Side-chain swaps in a minibinder for nicotinate-nucleotide adenylyltransferase

The target is nicotinate-nucleotide adenylyltransferase from Mariniflexile.

Target sequence: MKNLVFGLIVFGFATQGFTQEIALAEVELVANHNYLNVINTESVALPVKKLENEVLKYNIKDSGFEYERGETYQVTFSLPEGKIIAAYNDEGTLLSTEEKYKNVKLPSKVIYGILEKYPNWAIINNTYYVNYHNEKGVTKRLYKIRLVNDEKSLAIKADEKGNFI

Starting binder sequence: QLIVEPDPPLPSFAGVRSEAELEELFRKYLRAMREFARERGLEAPFDEDDEDDVEPSFDNFYAMYEAYLNQ

A model of the two together, with the target as the first chain:
Amino acid sequence: MKNLVFGLIVFGFATQGFTQEIALAEVELVANHNYLNVINTESVALPVKKLENEVLKYNIKDSGFEYERGETYQVTFSLPEGKIIAAYNDEGTLLSTEEKYKNVKLPSKVIYGILEKYPNWAIINNTYYVNYHNEKGVTKRLYKIRLVNDEKSLAIKADEKGNFI
Amino acid sequence: QLIVEPDPPLPSFAGVRSEAELEELFRKYLRAMREFARERGLEAPFDEDDEDDVEPSFDNFYAMYEAYLNQ
């Protein structure tokens, strides 16, 4: 499992002049670099940040689970608020994620958008969805929000910037 | 209370040669996931009538198939 060790070496800390190790680390860091770039948002609820970081840290080769070579493996990361189903190949490359969270804190921009467009409606609950693919990037990122007005209920979709979809 | 666990194994992609066959395998897999949860007394993994709630999405299932093809 020689590549696993180098896959865990994080390039980006300032180090002294040992540049040859940097080249090896760069190759292995590229495998999950795209996911790191799409999950680093400051407005995300804490359970979302927690689980996304666990996906980044996970090493299928050190997990103690029995895996067949050449296969794709799914791992579920769960908290009471939600979960991520992540798919890895046998080299540890993150291929895709499916995230679902119930009743997480809505971004302020989403709340303000709802107050503006639906001023007589109350927010009942929400479900937050994020889908990621290693070659396409984020393919879904939305809040599905249930609103109620005395006699009616409505489900709406919004992105994290408060745009309705 | 973080829980990390492997999901049920993906179905074998061996012998799948068309998108139509992959779609059939996908639906079979979704049914298997729901049955897996039901057998264990767990909450249903998704609302089958809500296309945004279905896990995995077909796009991500297709990505796993592509990874299988590329080994």

None of these binders was made or tested; all structures and binding effects are predictions.

Step 1. The starting binder, our first baseline, receives V4M in its strand and E51S in its second helix. It has no reliable pose, so neither old residue has assignable contacts. Versus the baseline, the variant is probably the weaker binder. It also fails to settle on the target, leaving no contacts to explain the difference. Both swaps are dropped.

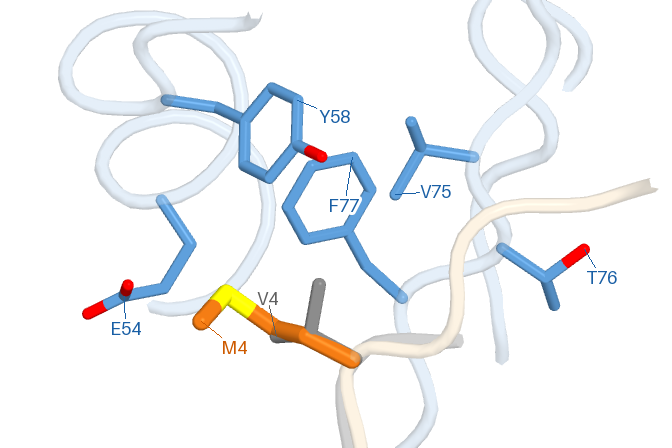
V4M near target Glu54, Tyr58 and Phe77, with the old side chain gray, the new one orange and target residues blue. In every panel, a dashed line is a polar contact in that particular model; the description keeps to bonds found in a majority of the models.

Step 2. I3T changes the strand and D59W the second helix, again with no dependable contacts to start from. Predicted affinity goes up sharply, and the variant becomes the baseline. A pose emerges in which binder Thr3 forms a backbone-to-backbone hydrogen bond with target Ser78, while Trp59 finds no steady partner. That bond needs no particular side chain, so the contacts do not reveal why the pair helps.

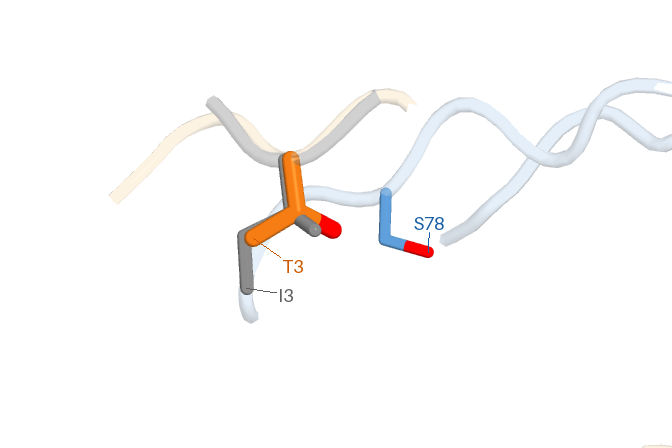
I3T beside target Ser78.

Step 3. Three swaps come together: D7L, P56H and A63L. The binder's loop residue Asp7 hydrogen-bonds to target Gln74 and Thr76. In the second helix, Pro56 rests on target Asn131, and Ala63 grazes target Ser96 and His133. Put simply, the swaps are predicted to make this binder stick more tightly, and all are kept.

The pose shifts. Leu7 retains a backbone bond to target Gln74 and packs against it, Thr76 and Ile85. His56 lies against target Glu98, Tyr129 and Val130, and hydrogen-bonds to Asn131 and the Glu99 backbone. Leu63 meets target His133 and Thr139, and binder Leu10 pairs with the backbone of target Thr72. Fuller packing and longer strand pairing plausibly outweigh the salt bridges lost in the shift, though no one swap can take the credit.

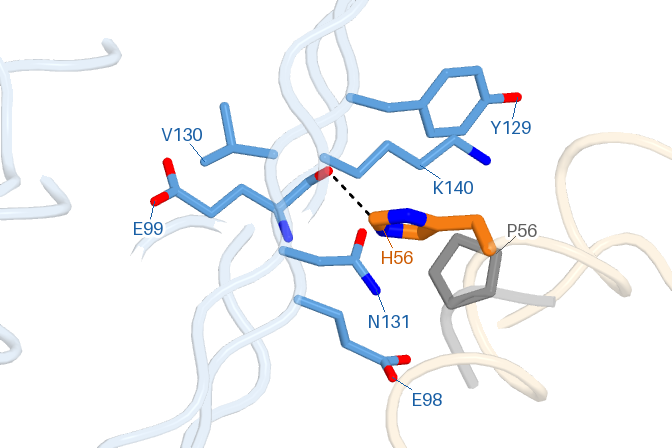
P56H with target Glu98, Glu99, Tyr129, Val130 and Asn131.

Step 4. A44P alters a loop residue with no steady contact, and M64H replaces a second-helix methionine that packs on target Leu95. Per the model, the pair probably does not alter affinity, so the baseline stands. Pro44 brushes target Lys83, and His64 adds a hydrogen bond to target Ser96 while staying against Leu95. Packing lost at binder Gln1 and Phe46 may offset these gains.

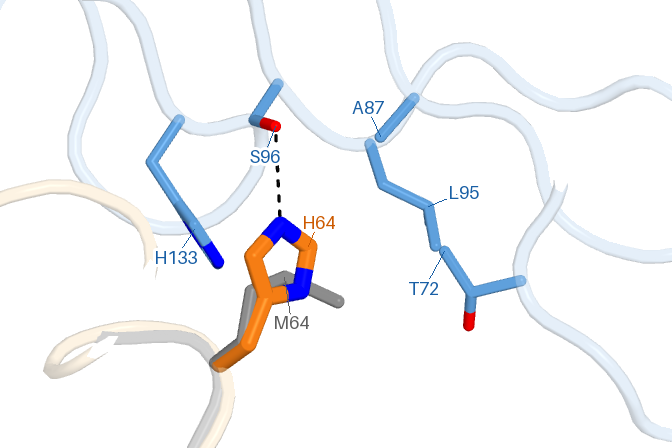
M64H near target Leu95 and Ser96, with the old binder laid onto the new pose.

Step 5. L7R replaces the leucine lying on target Gln74, Thr76 and Ile85. N60L replaces a second-helix asparagine that hydrogen-bonds to target Asn131 and the Thr97 backbone. Set against the baseline, the variant is predicted to bind much more weakly, and it is dropped. Arg7 hydrogen-bonds to target Thr76 but leaves Ile85, as does binder Phe46. Leu60 packs on target Ser96, Thr97 and Glu98, yet its side chain cannot hydrogen-bond. Charge on a greasy patch and grease on a polar one could both be costly.

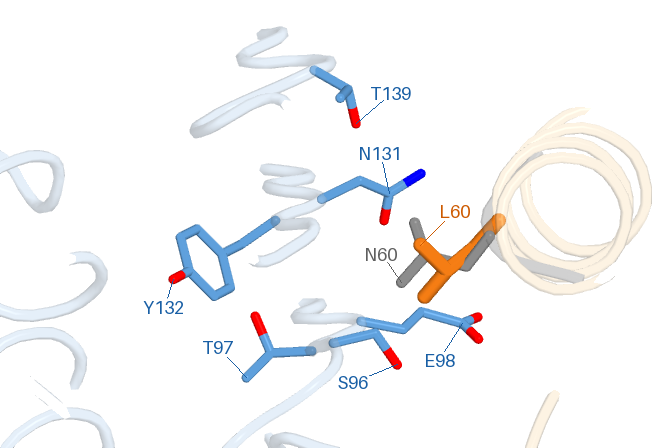
N60L with target Ser96, Thr97, Glu98 and Asn131.

Step 6. Q1G removes the terminal side chain that rests on target Pro80, and M64H again replaces the methionine on target Leu95. The variant is probably about as good a binder as the baseline, which is retained. Gly1 only skims the target around Pro80, while His64 again bonds to target Ser96. Either both effects are small or they cancel.

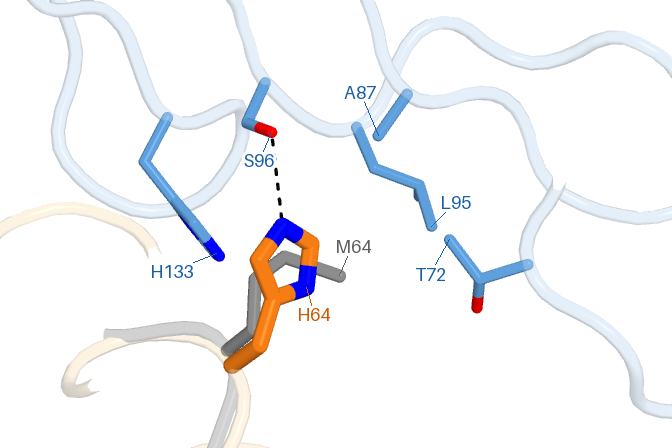
M64H with target Leu95, Ser96 and His133.

Step 7. The swaps are L2I, E5D and Y29H. Binder Leu2 touches target Glu54, the strand's Glu5 pairs with and packs on target Thr76, and Tyr29 in the first helix packs on and hydrogen-bonds to target Gln74. Predicted affinity stays about the same, and nothing is carried forward. Ile2 also reaches target Lys50, Leu51 and Leu79. Asp5 and His29 lose their packing but keep their hydrogen bonds, which may be what matters most there.

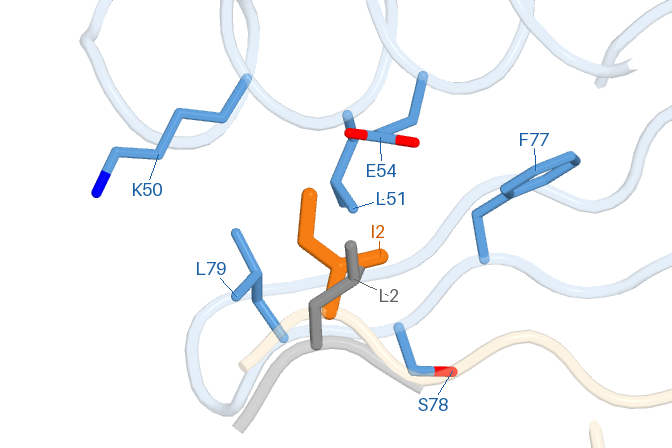
L2I with target Lys50, Leu51, Glu54 and Leu79.

Step 8. D50R and D52N change two acids where the binder's loop enters its second helix. Asp50 forms a salt bridge with target Lys144; Asp52 bridges to target Lys144 and Lys157 and packs on Tyr129. In short, the swaps are expected to loosen binding greatly, and both are dropped. Asn52 keeps only a hydrogen bond to target Lys157, and Arg50 brings positive charge close to target Lys100. The likely cause is that attraction to this lysine-rich patch has given way to repulsion.

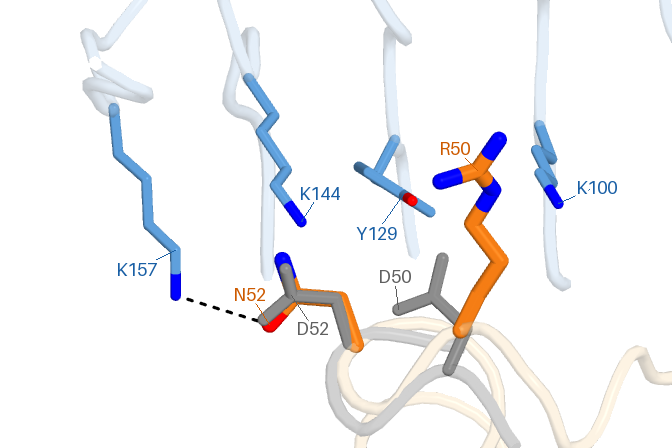
D50R and D52N with target Lys100, Tyr129, Lys144 and Lys157.

Step 9. D52W replaces the same lysine-bound aspartate, and E55T a second-helix glutamate that just reaches target Lys140. According to the model, the pair probably lowers affinity a great deal, so it is set aside. Trp52 packs on target Tyr129, Leu142 and both lysines without forming salt bridges, and Thr55 has no steady contact. Binder Asp50 also loses its bridge to target Lys144, and binder Asp53 its bond to target Tyr129. The bulky ring may disrupt its neighbors as well as removing a charge.

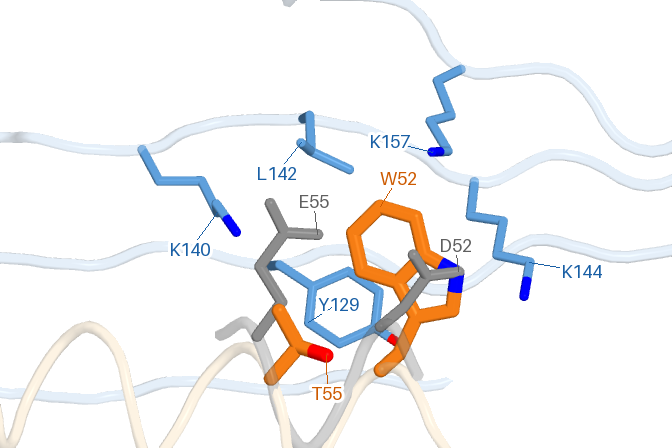
D52W and E55T with target Tyr129, Lys140, Leu142, Lys144 and Lys157.

Step 10. L10D changes the loop leucine that packs on target Thr72 and pairs with its backbone, while M64L changes the methionine on target Leu95. Compared with the baseline, the variant binds far more weakly in the prediction, and it is discarded. It has no reliable pose, so there are no new contacts to read. A charge at position 10 might unsettle the end of the strand pairing, but the branched Leu64 could also be responsible.

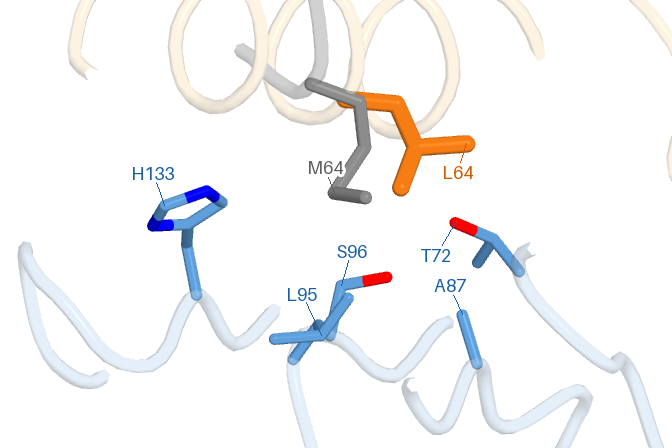
M64L near target Leu95 and Ser96, with the variant laid onto the earlier design's pose.

Step 11. E43W alters a loop residue with no steady partner. H56Y replaces the histidine that packs on target Glu98 and Tyr129 and bonds to Glu99 and Asn131. The variant is probably an equally good binder, and the baseline stays. Trp43 settles on target Pro80, Gly82 and Lys83. Tyr56 still touches target Tyr129 and bonds to Asn131 through its backbone, but trades the glutamates for Lys140 and Lys157. Gains and losses appear to balance.

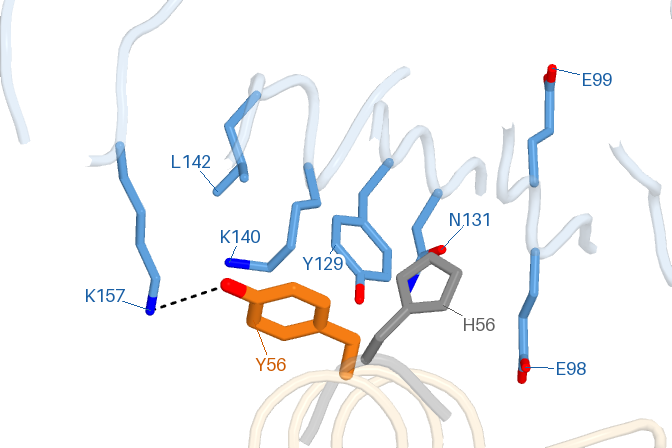
H56Y with target Glu98, Tyr129, Asn131, Lys140 and Lys157.

Step 12. E5R changes the strand residue on target Thr76. Near the end of the second helix, E66R and A67F change residues that graze the target, the first at Lys136 and the second at His133 and Glu135. Predicted affinity is essentially unchanged, and the swaps are not kept. Arg5 preserves the backbone pairing, Arg66 has no steady contact, and Phe67 lies on target His133, Glu135 and Lys136. Binder Leu63 leaves target His133, so the new packing may merely replace the old.

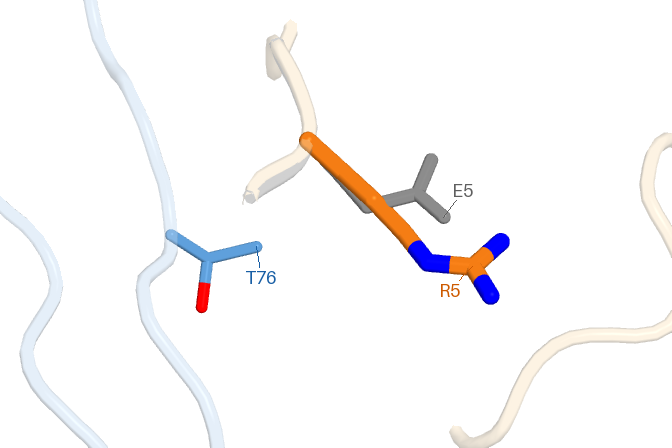
E5R beside target Thr76.

Step 13. Y29K replaces the tyrosine bonded to target Gln74, and A67K the alanine near target His133 and Glu135. Put simply, this binder is predicted to stick less tightly, so both swaps are dropped. Lys29 forms a salt bridge with target Glu98, and Lys67 with target Glu135. However, position 29 lets go of target Gln74, and binder Leu7 slips off target Ile85. Exposed salt bridges often add little and may not repay those losses.

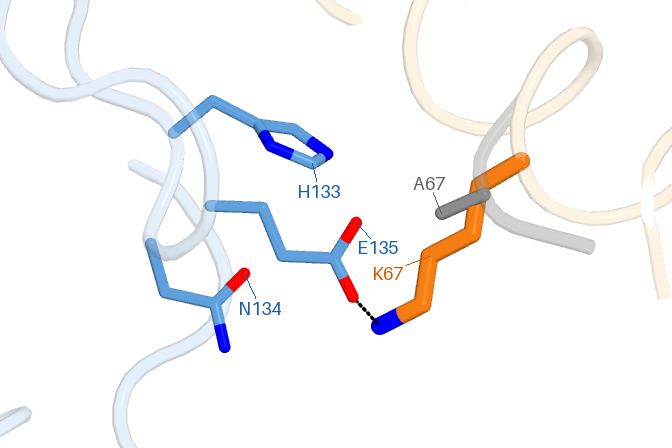
A67K with target His133, Asn134 and Glu135.

Step 14. E5H, W59D and M64H are combined. Binder Glu5 lies on target Thr76, Trp59 now packs on target Asn131 and bonds to Thr139, and Met64 rests on target Leu95. Per the model, the combination probably boosts affinity, and it becomes the baseline.

His5 keeps the old contacts. Asp59, the starting residue restored, forms a salt bridge with target Lys140. His64 packs on target Leu95, Ser96 and His133 and bonds to Ser96, while binder Asn60 shifts its bonds to target Ser96 and Glu98. Since M64H brought no net gain in steps 4 and 6, the new salt bridge is an attractive explanation, although it is not tested alone.

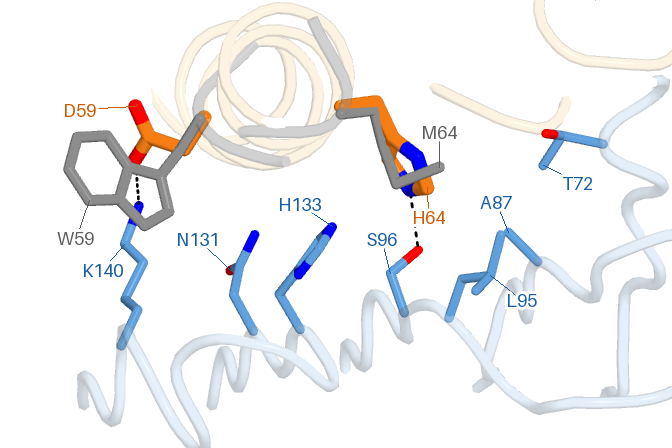
W59D and M64H with target Leu95, Ser96, Asn131, His133 and Lys140.

Step 15. P6V changes the strand proline on target Phe65, D52S the aspartate bridging target Lys144 and Lys157, and L63E the leucine on target His133 and Thr139. Variant and baseline are predicted to bind about the same, so the baseline holds. Val6 makes only glancing contacts, Ser52 keeps just its packing on target Tyr129, and Glu63 bridges to target Lys136. That bridge may compensate, or Asp52 may be dispensable while Asp50 stays undisturbed, as it did not in steps 8 and 9.

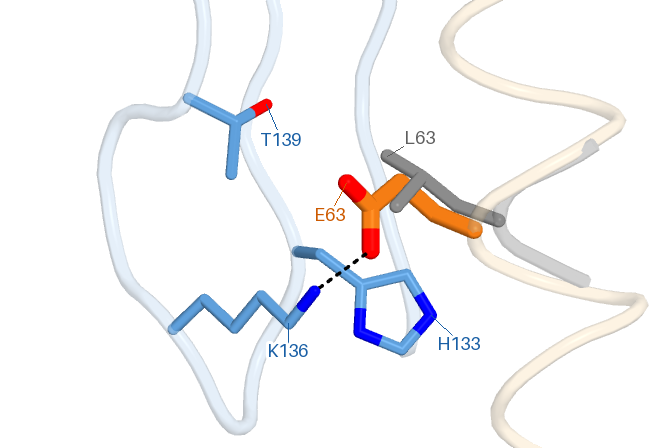
L63E with target His133, Lys136 and Thr139.

Step 16. L2M, D50E and L63V alter residues that touch target Glu54, Lys144, and His133 with Thr139, respectively. The variant probably binds as well as the baseline and is not adopted. Met2 extends to target Lys50, Leu51 and Leu79, Glu50 keeps the salt bridge, and Val63 packs on target His133 and Lys136. Each swap preserves chemical character, which likely explains the tolerance.

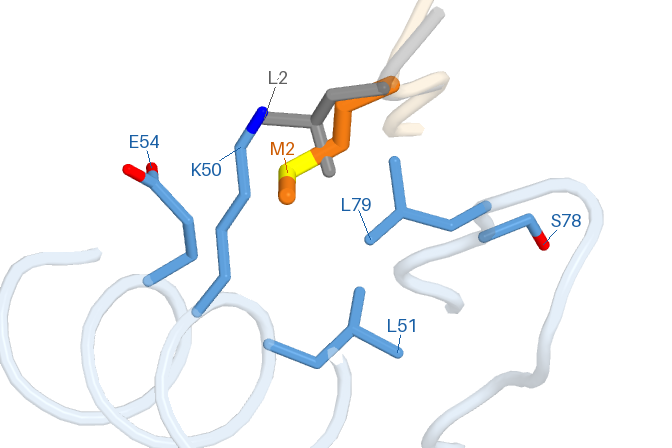
L2M with target Lys50, Leu51, Glu54 and Leu79.

Step 17. The swaps are Q1E, E55K and H64Y. Binder Gln1 skims the target near Pro80, Glu55 lies at the edge of target Lys140 and Lys157, and His64 packs around target Ser96 and bonds to it. Predicted affinity goes down, and all three are dropped. Tyr64 reproduces the histidine's contacts, but Glu1 sits near the like charge of target Glu81, and Lys55 has no steady partner beside the target's lysines. Unfavorable charge is thus the likelier cause.

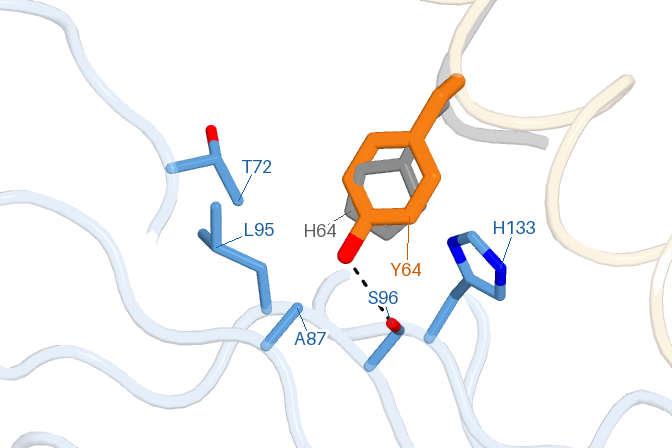
H64Y with target Leu95, Ser96 and His133.

Step 18. L2F changes the leucine on target Glu54, T3S the threonine paired with target Ser78, and E66K a glutamate that now bridges to target Lys136. In short, the binder is expected to stick much as before, and the baseline remains. Phe2 spreads over target Lys50, Leu51, Phe77 and Leu79, Ser3 keeps the backbone bond, and Lys66 loses the bridge. Extra packing may cancel that loss, or both may be too peripheral to count.

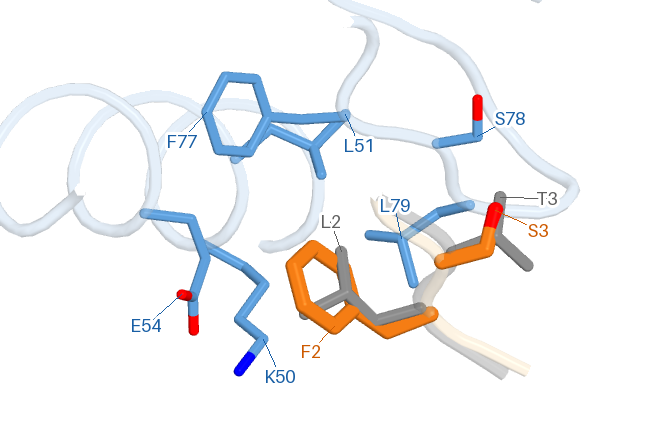
L2F and T3S with target Leu51, Glu54, Phe77, Ser78 and Leu79.

Step 19. T3I restores the starting residue opposite target Ser78, and N60S shortens the side chain bonded to target Ser96 and Glu98. The model suggests that affinity is probably unaltered, and neither swap is kept. Ile3 makes the same backbone bond, and Ser60 still bonds to target Glu98. Position 3 seems to act mainly through its backbone, while a small polar group appears sufficient at 60.

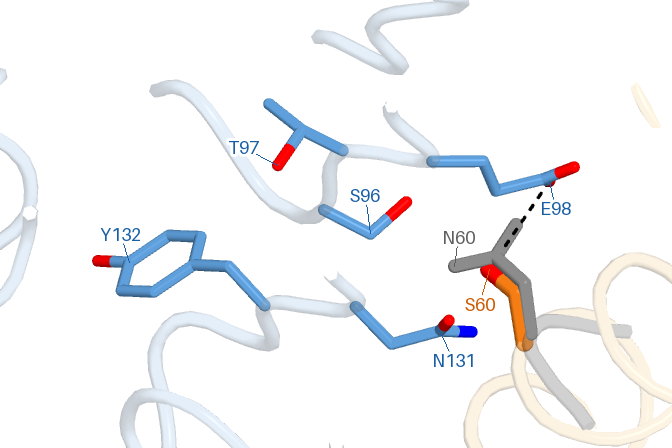
N60S with target Ser96, Thr97 and Glu98.

The best design overall is the baseline from step 14, carrying I3T, E5H, D7L, P56H, A63L and M64H. It has a confident modelled interface and is predicted to bind far better than the start.

Final binder sequence: QLTVHPLPPLPSFAGVRSEAELEELFRKYLRAMREFARERGLEAPFDEDDEDDVEHSFDNFYLHYEAYLNQ

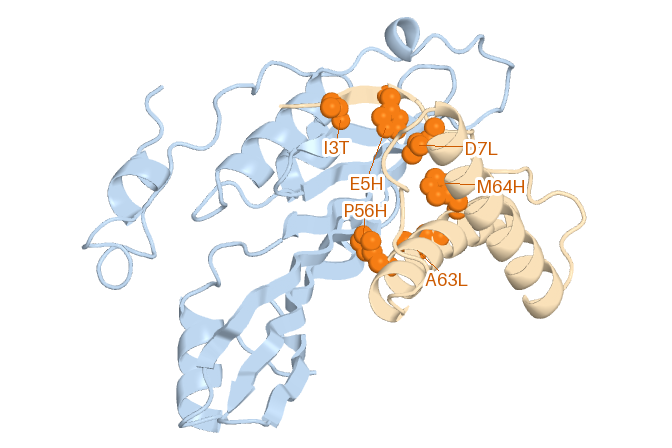
The final complex, with the target pale blue, the binder pale orange and side chains that differ from the start as orange spheres.

What does this target want? The predictions favor backbone pairing between binder positions 3, 5, 7 and 10 and target Ser78, Thr76, Gln74 and Thr72. Positions 3 and 5 accept varied side chains, as position 2 accepts varied hydrophobic ones. Leucine is favored over charged residues at 7 and 10, though these were always changed alongside other positions. Binder Val4, Pro6, Phe36 and Phe46 add packing on target Tyr58, Phe77, Phe65 and Ile85, and position 29 suits a ring that can hydrogen-bond to target Gln74.

Along the second helix, the predictions favor a polar ring at 56 near target Tyr129 and Asn131, a small hydrogen-bonding residue at 60, a side chain large enough to pack on target His133 at 63, and histidine at 64 beside target Leu95 and Ser96. Acids at binder 50, 52, 53 and 59 complement target Lys144, Lys157, Lys100 and Lys140, although serine can stand in at 52. The predictions argue against positive charge facing those lysines, bulk at 52, a greasy side chain at 60, an acid near target Glu81, and trading established packing for exposed salt bridges.